The starting design is a 70-residue minibinder that lays two helices across the strands and loops of a collagen alpha-1(X) chain-like protein from Mercenaria mercenaria.

Target sequence: MQSTSIAATIQFNKTRTPNVAFRAILSKNLGKVTAGKVIVFDQVDLNHGNAYGARHGFFTAPYNGTYLFSMGLGNPAGKPGAFFLRKNGKGIEYAFAGHTTGWNMGGITTVAELSVDDQVWIEGEGYISGAYATARYHTSFSGVLLNAN

Starting binder sequence: MLTEEEREDAEFFLKTFRRVAKTALEPYKKTGDKAKALRYLFNFIEANAPNEVARAEALKIVAELIKEMN

Predicted structure:
């Protein structure tokens, strides 16, 4: 305990990443998702830091840092879905599934630098027919803070 | 008349929408594609505004931004 000092405490705090992570899925299938529609993942089973808002579908960064985001999208034949991962409205990744003759999976796994209050969400591409997203663990949205700045 | 919850929804949406609008204008300044930026903003409002008060206020924000684009 005598080796613990203010300097050691400051160094420990500088290297410690706050626990910010979420995982959310859909309780029901979504059809007719139009262009620009923010997907509200209403069934949240993990929300450390309370940064994911299930009321409006936004992840809001509580810290400056590097974050990992992931979306899974699994759709049956004939039910295409296309979705953007958006940061403050800028599309940074794209997921696509369901335009084939069988079930298939699309997805996103990416990193993003965020500042405090930056928002990240999944948004319907909604080209012509409206996007489809299959309920429960076929479609998911997750994120984690890797390093706080 | 809006309930307290509906007013709070509108305020949250408008805070987010201002951020979205600034981000959407970034490509316009680089490419000059005003129509694309406006299409995205109108689509965002139609898809996500939680109530008519939020929709009306967001449209006013777009109108002011159009004036500033000149």
């Amino acid at each position: 305990m005598q080796s613990t000092s203010i300097a050691a405490t400051i160094q420990f705090n500088k290297t410690r990443t706050p626990n910010v992570a979420f995982r959310a899925i859909l309780s029901k299938n979504l059809g007719k998702v139009t262009a620009g529609k923010v997907i509200v993942f209403d069934q949240v089973d993990l929300n450390h830091g309370n940064a994911y808002g299930a009321r409006h579908g936004f992840f809001t960064a509580p810290y400056n840092g590097t974050y990992l985001f992931s979306m899974g999208l699994g759709n049956p034949a004939g039910k295409p879905g296309a979705f953007f991962l958006r940061k403050n409205g800028k599309g940074i990744e794209y997921a696509f599934a369901g335009h084939t003759t069988g079930w298939n999976m699309g997805g996103i796994t990416t990193v993003a630098e965020l500042s405090v209050d930056d928002q990240v969400w999944i948004e319907g591409e909604g080209y012509i027919s409206g996007a489809y997203a299959t309920a429960r663990y076929h479609t998911s949205f997750s994120g984690v803070l890797l390093n706080a700045n | 008349m809006l309930t307290e919850e509906e007013r709070e929804d509108a305020e949250f949406f408008l805070k987010t929408f201002r951020r979205v609008a600034k981000t959407a204008l970034e490509p316009y300044k680089k490419t000059g594609d005003k129509a694309k930026a406006l299409r995205y903003l109108f689509n965002f409002i139609e898809a996500n505004a939680p109530n008519e008060v939020a929709r009306a206020e967001a449209l006013k924000i777009v109108a002011e931004l159009i004036k500033e684009m000149n």

On binder helix 1, E5 and D9 form salt bridges with target R55, F12 and T16 rest on target F58, and V20 and T23 lie by target G89. On helix 2, Y40 hydrogen-bonds to target E123, F44 covers target V38 and W121, and A47 and N48 hold the target's G36–V38 loop. All structures and binding outcomes here are computed, and none has been checked by experiment. Each round makes swaps in the parent, the best binder so far, and only an improved design replaces it.

In round 1, the set V20->M, A47->N and N48->Q is predicted to underperform the parent by far. The variant has no reliable pose. In the parent, N48 hydrogen-bonds to the backbone of target G36 and V38, a spacing that the longer glutamine may miss, although the added bulk at 20 or 47 could also be responsible.

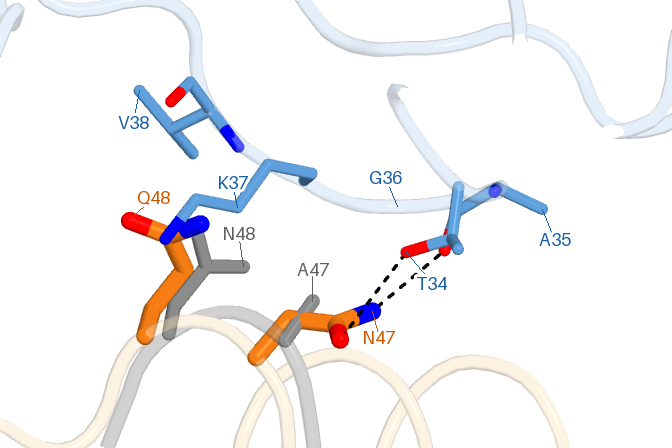
A47->N and N48->Q beside target G36, K37 and V38, with old side chains in gray, new ones in orange and target residues in blue. Here and below, any dashes link polar atoms that lie close in one sampled model; some don't hold up in repeat predictions, and the text doesn't count them.

In the presence of F12->L, T23->I and N48->H, round 2, predicted binding appears greatly diminished, and the binder cannot be placed with confidence. Isoleucine lacks the hydroxyl that suits T23 to bonding with the backbone of target N88, and histidine may not reproduce the amide geometry of N48. The three effects cannot be separated.

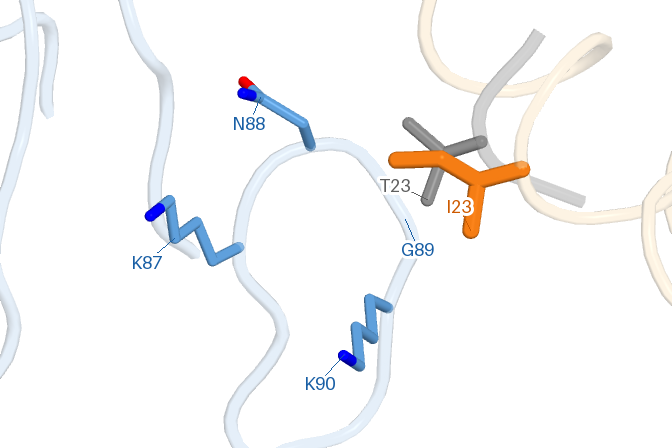
T23->I near target N88, G89 and K90.

Predicted affinity after K36->A and N43->D, round 3, stands above that of the parent. N43 only grazes target A35, whereas D43 settles against it. Position 36 makes no lasting contact in either form, so the contacts explain little of the gain. Both swaps are carried forward.

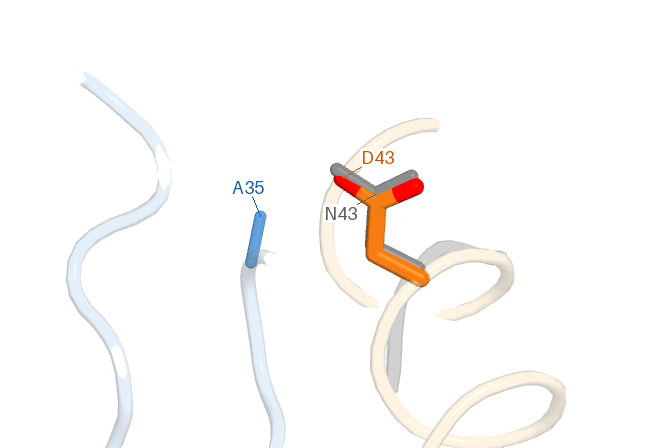
N43->D next to target A35.

Round 4 combines F12->S, T16->I and D43->N, and is predicted to fall far short of the parent. No dependable complex emerges. Serine is probably too small to cover target H56 and F58 as F12 does, and isoleucine has no hydroxyl to offer target Q119, the hydrogen-bond partner of T16. The third swap undoes part of round 3.

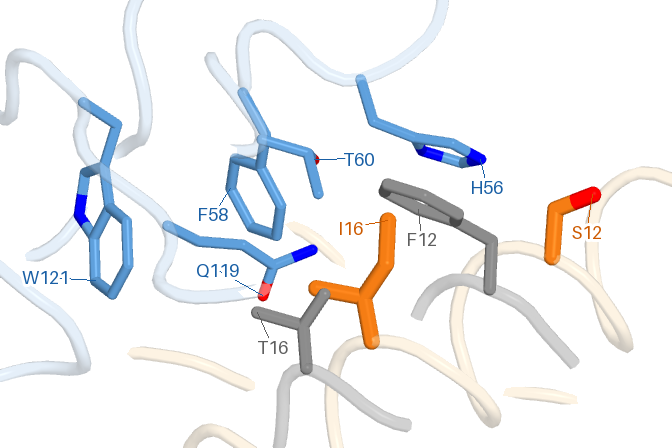
T16->I and F12->S with target H56, F58 and Q119.

With F44->Q and A47->I in round 5, modelled binding appears much weaker, and the pose is unresolved. Glutamine puts a polar amide where F44 meets the nonpolar surfaces of target V38 and W121. Isoleucine may also crowd target K37, which lies against A47 and bonds to its backbone.

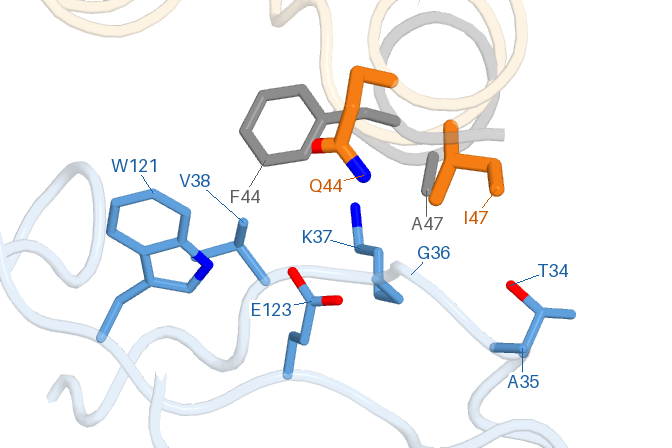
A47->I and F44->Q by target K37, V38 and W121.

Expected affinity after F12->Y, V20->M and N48->H, round 6, lies far below the parent's. There is no trustworthy pose to inspect. All three swaps enlarge residues already in contact with the target, and the last again removes the amide that bonds to the backbone of target G36 and V38.

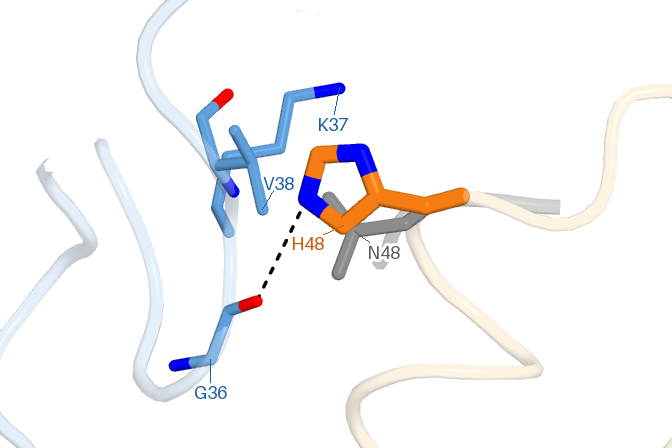
N48->H beside target G36, K37 and V38.

The round 7 set, D9->Y, Y40->L and D43->F, is predicted to perform far worse than the parent and yields no settled placement. It removes the charge that pairs with target R55 and the hydroxyl facing target E123. Greasier side chains plausibly make poor partners for these charged groups.

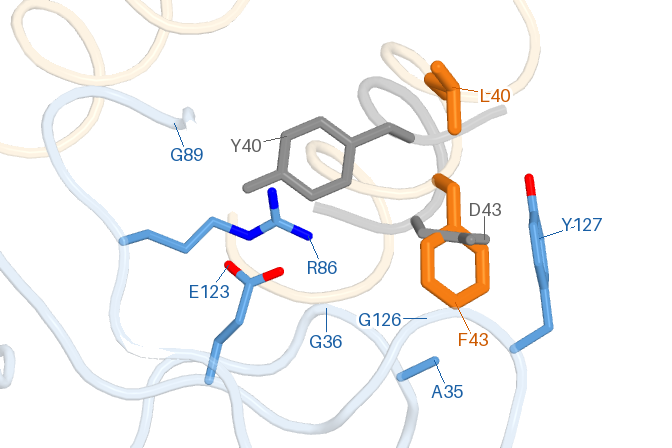
Y40->L and D43->F near target A35, R86 and E123.

In the presence of R19->K and Y40->R, round 8, predicted binding appears enhanced. Y40 lies against target R86 and hydrogen-bonds to target E123, whereas R40 forms a salt bridge with E123 and bonds to the backbone of target G89. These gains may outweigh having the like charge of R86 nearby. K19 keeps the bond to the backbone of target D117 and shifts its packing from that residue to target Q119, while T23 stops leaning on target N88. Both swaps are kept.

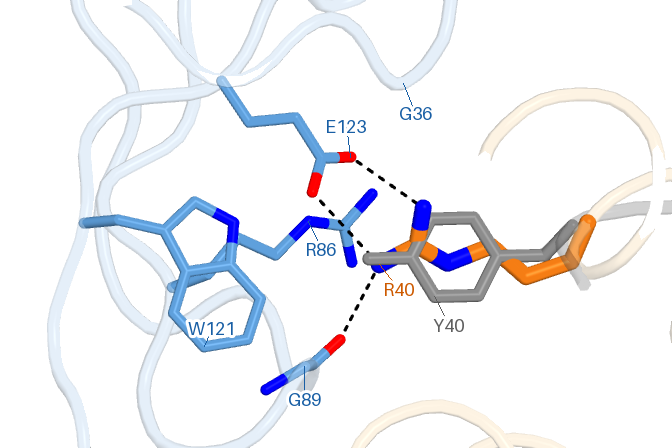
Y40->R among target R86, G89 and E123.

Computed affinity after T23->S and R40->Y, round 9, stands below that of the parent. Tyrosine recovers its earlier contacts but gives up the salt bridge to target E123, consistent with a useful positive charge at 40. However, S23 also moves a hydrogen bond from the backbone of target N88 to that of target K90, and K19 loses its packing with target Q119.

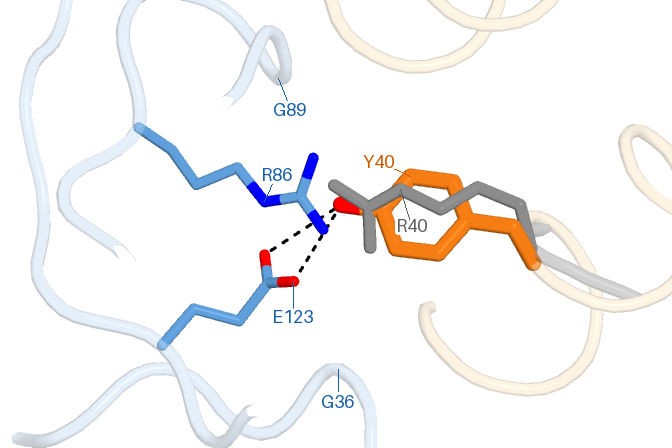
R40->Y with target R86, G89 and E123.

In round 10, D9->N with K19->M is predicted to underperform the parent. Neutral N9 loses the salt bridge to target R55 and the contact with target H56, and E5 no longer rests on R55. M19 still lies along target N88 and Q119 but makes no bond to the backbone of target D117. Either lost polar link could account for the decline.

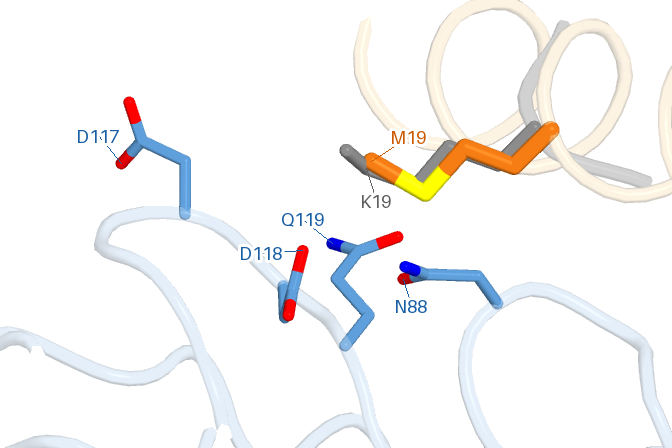
K19->M near target N88, D117 and Q119.

With F44->I and A47->V in round 11, computed binding appears sharply reduced, leaving no credible pose. Both new residues are nonpolar, so hydrophobicity alone seems insufficient. As in round 5, the site may need a ring against target V38 and W121, a small residue beside target K37, or both.

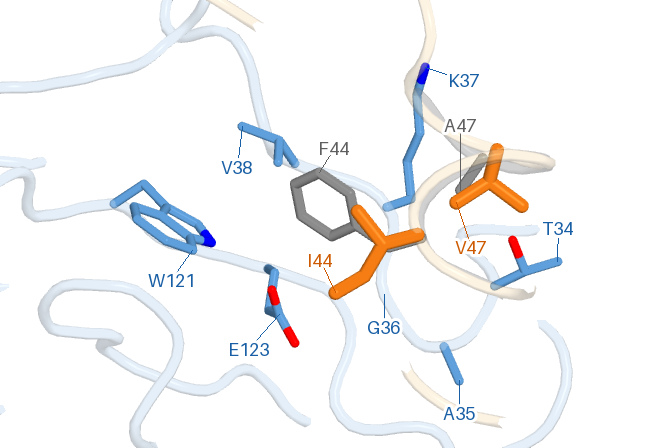
A47->V and F44->I by target K37, V38 and W121.

Predicted affinity after F12->H, V20->M and D43->W, round 12, falls far below the parent's. H12 keeps target H56 but loses target F58, and K19 slips off target Q119. Meanwhile M20 reaches target G89, W43 rests on target A35, and D9 gains a hydrogen bond to target H56. These additions apparently do not compensate, and uncovering F58 is one possible cost.

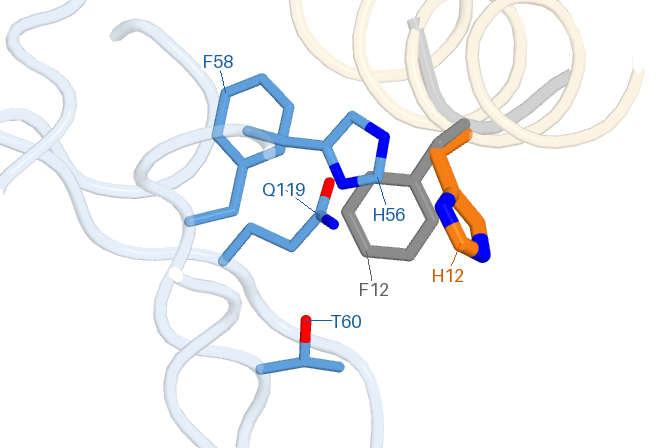
F12->H beside target H56 and F58.

Round 13 brings K15->R, T23->R and A47->L, and is predicted to trail the parent by a wide margin. R15 turns a glancing contact with target D117 into a salt bridge, and L47 adds target G36 while retaining target K37. R23 loses the bond to the backbone of target N88. The contacts do not explain so large a drop, though bulk at 23 or 47 may contribute.

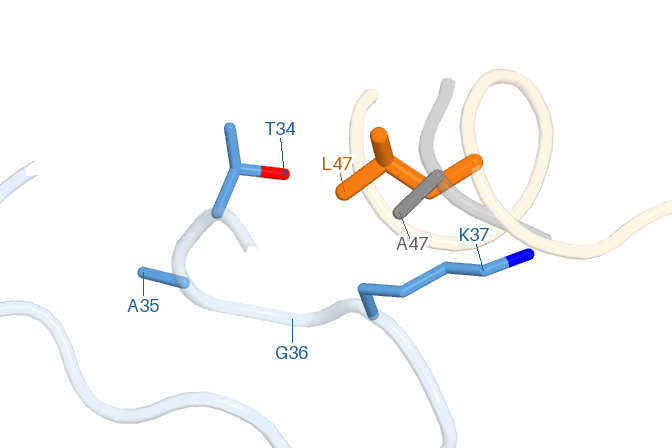
A47->L against target G36 and K37.

In the presence of T16->P and T23->R, round 14, modelled binding appears greatly diminished, and the binder's position becomes uncertain. T16 nestles among target F58, Q119 and W121 and hydrogen-bonds to Q119. Proline lacks both its hydroxyl and a backbone NH, so it may distort helix 1, although R23 could share the blame.

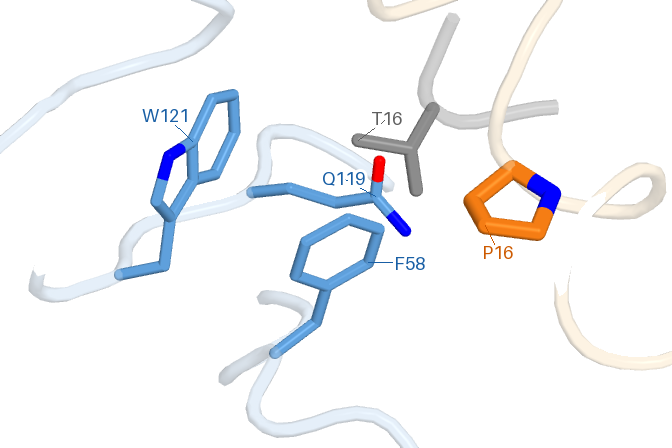
T16->P among target F58, Q119 and W121.

Expected affinity after F12->W, V20->I and R39->W, round 15, stands below that of the parent. W12 and I20 keep their predecessors' partners, and position 39 has no stable contact before or after. K19 gains a hydrogen bond to target Q119 but leaves target N88, while T16 leaves target W121. The larger side chains may be shifting how helix 1 sits.

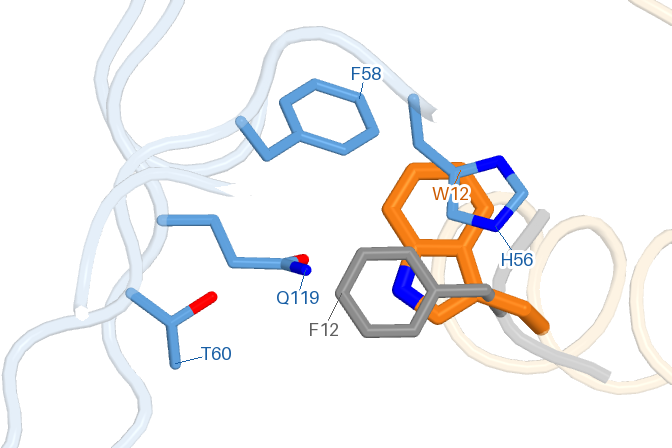
F12->W next to target H56 and F58.

The round 16 pair, A47->G and N48->V, is predicted to underperform the parent heavily, with no convincing complex. A valine side chain cannot make the bonds that N48 forms with the backbone of target G36 and V38. Glycine removes the methyl group against target K37 and may loosen the helix.

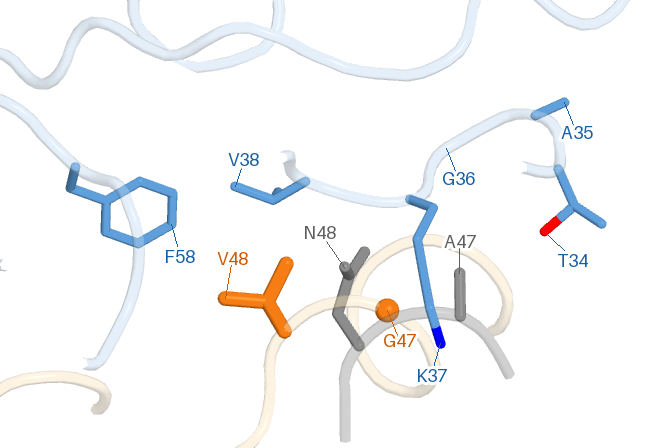
N48->V and A47->G along target G36, K37 and V38.

With R7->Q, F12->L and T23->S in round 17, predicted binding appears enhanced. L12 covers target H56 and F58 as F12 does, so a ring seems unnecessary there. S23 gives up the bond to the backbone of target N88 and fits against target G89 and K90, while position 7 remains without a regular partner. The contacts do not reveal which swap helps, and L12 and S23 each featured in an earlier losing set. All three are kept.

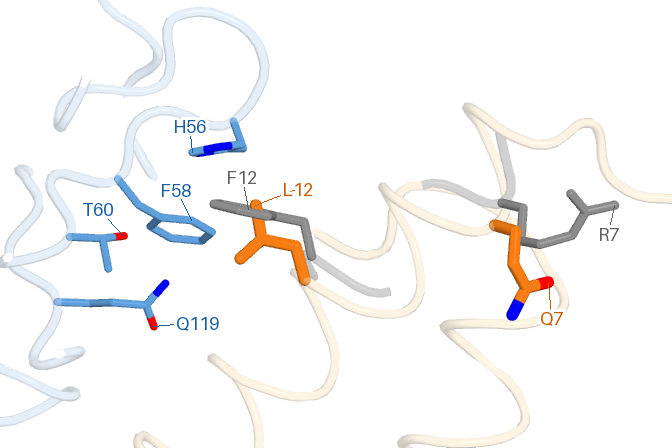
F12->L and R7->Q, shown with target H56 and F58.

Computed affinity after K19->L and V20->M, round 18, lies far below the parent's. L19 retains target N88 and Q119 but, like M19, loses the bond to the backbone of target D117. M20 extends to target G89, K15 meets target D117, and S23 bonds to the backbone of target K90. The lost amine, the longer residue at 20, or both may outweigh these additions.

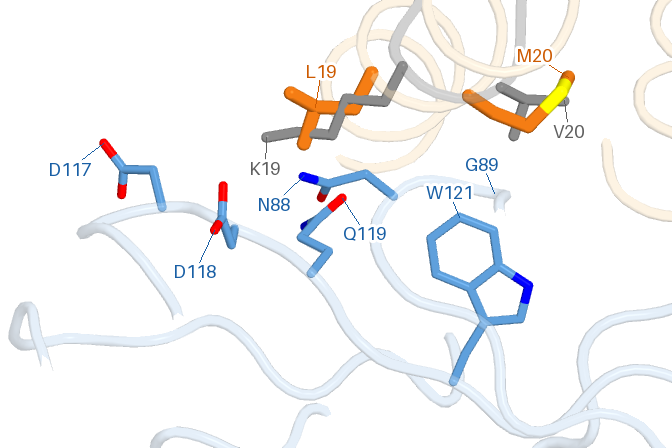
K19->L and V20->M near target N88, D117, Q119 and W121.

The best design is that of round 17, which is predicted to bind far better than the start. It carries R7->Q, F12->L, R19->K, T23->S, K36->A, Y40->R and N43->D.

Final binder sequence: MLTEEEQEDAELFLKTFRKVAKSALEPYKKTGDKAAALRRLFDFIEANAPNEVARAEALKIVAELIKEMN

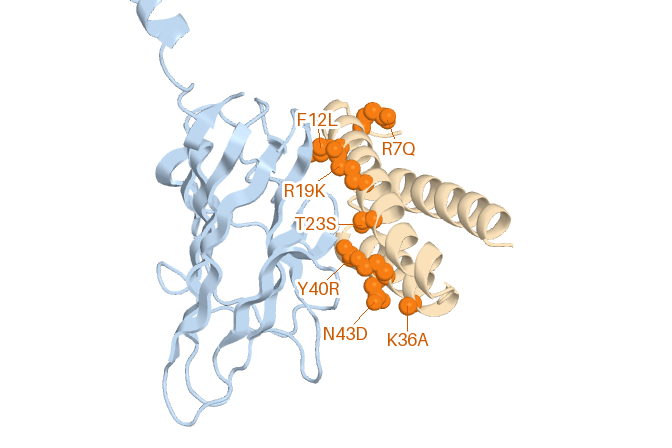
The final complex, with the target in pale blue, the binder in pale orange and side chains that differ from the start as orange spheres.

Because every round changes several residues, preferences at single positions are inferences. The predictions favor a closely fitted nonpolar center, with L12 on target H56 and F58, V20 on target W121, and aromatic F44 across target V38 and W121. Around it they favor hydrogen bonds from T16 to target Q119, from K19 to the backbone of target D117, and from N48 to the backbone of target G36 and V38. Complementary charges complete the interface: E5 and D9 for target R55, K15 for target D117, and R40 for target E123. Compact residues suit the target's loops, with serine or threonine at 23, aspartate at 43 and alanine at 47. The predictions disfavor designs that add bulk at 20, 23 or 47, replace T16, F44 or N48, or remove the charge at 9, 19 or 40.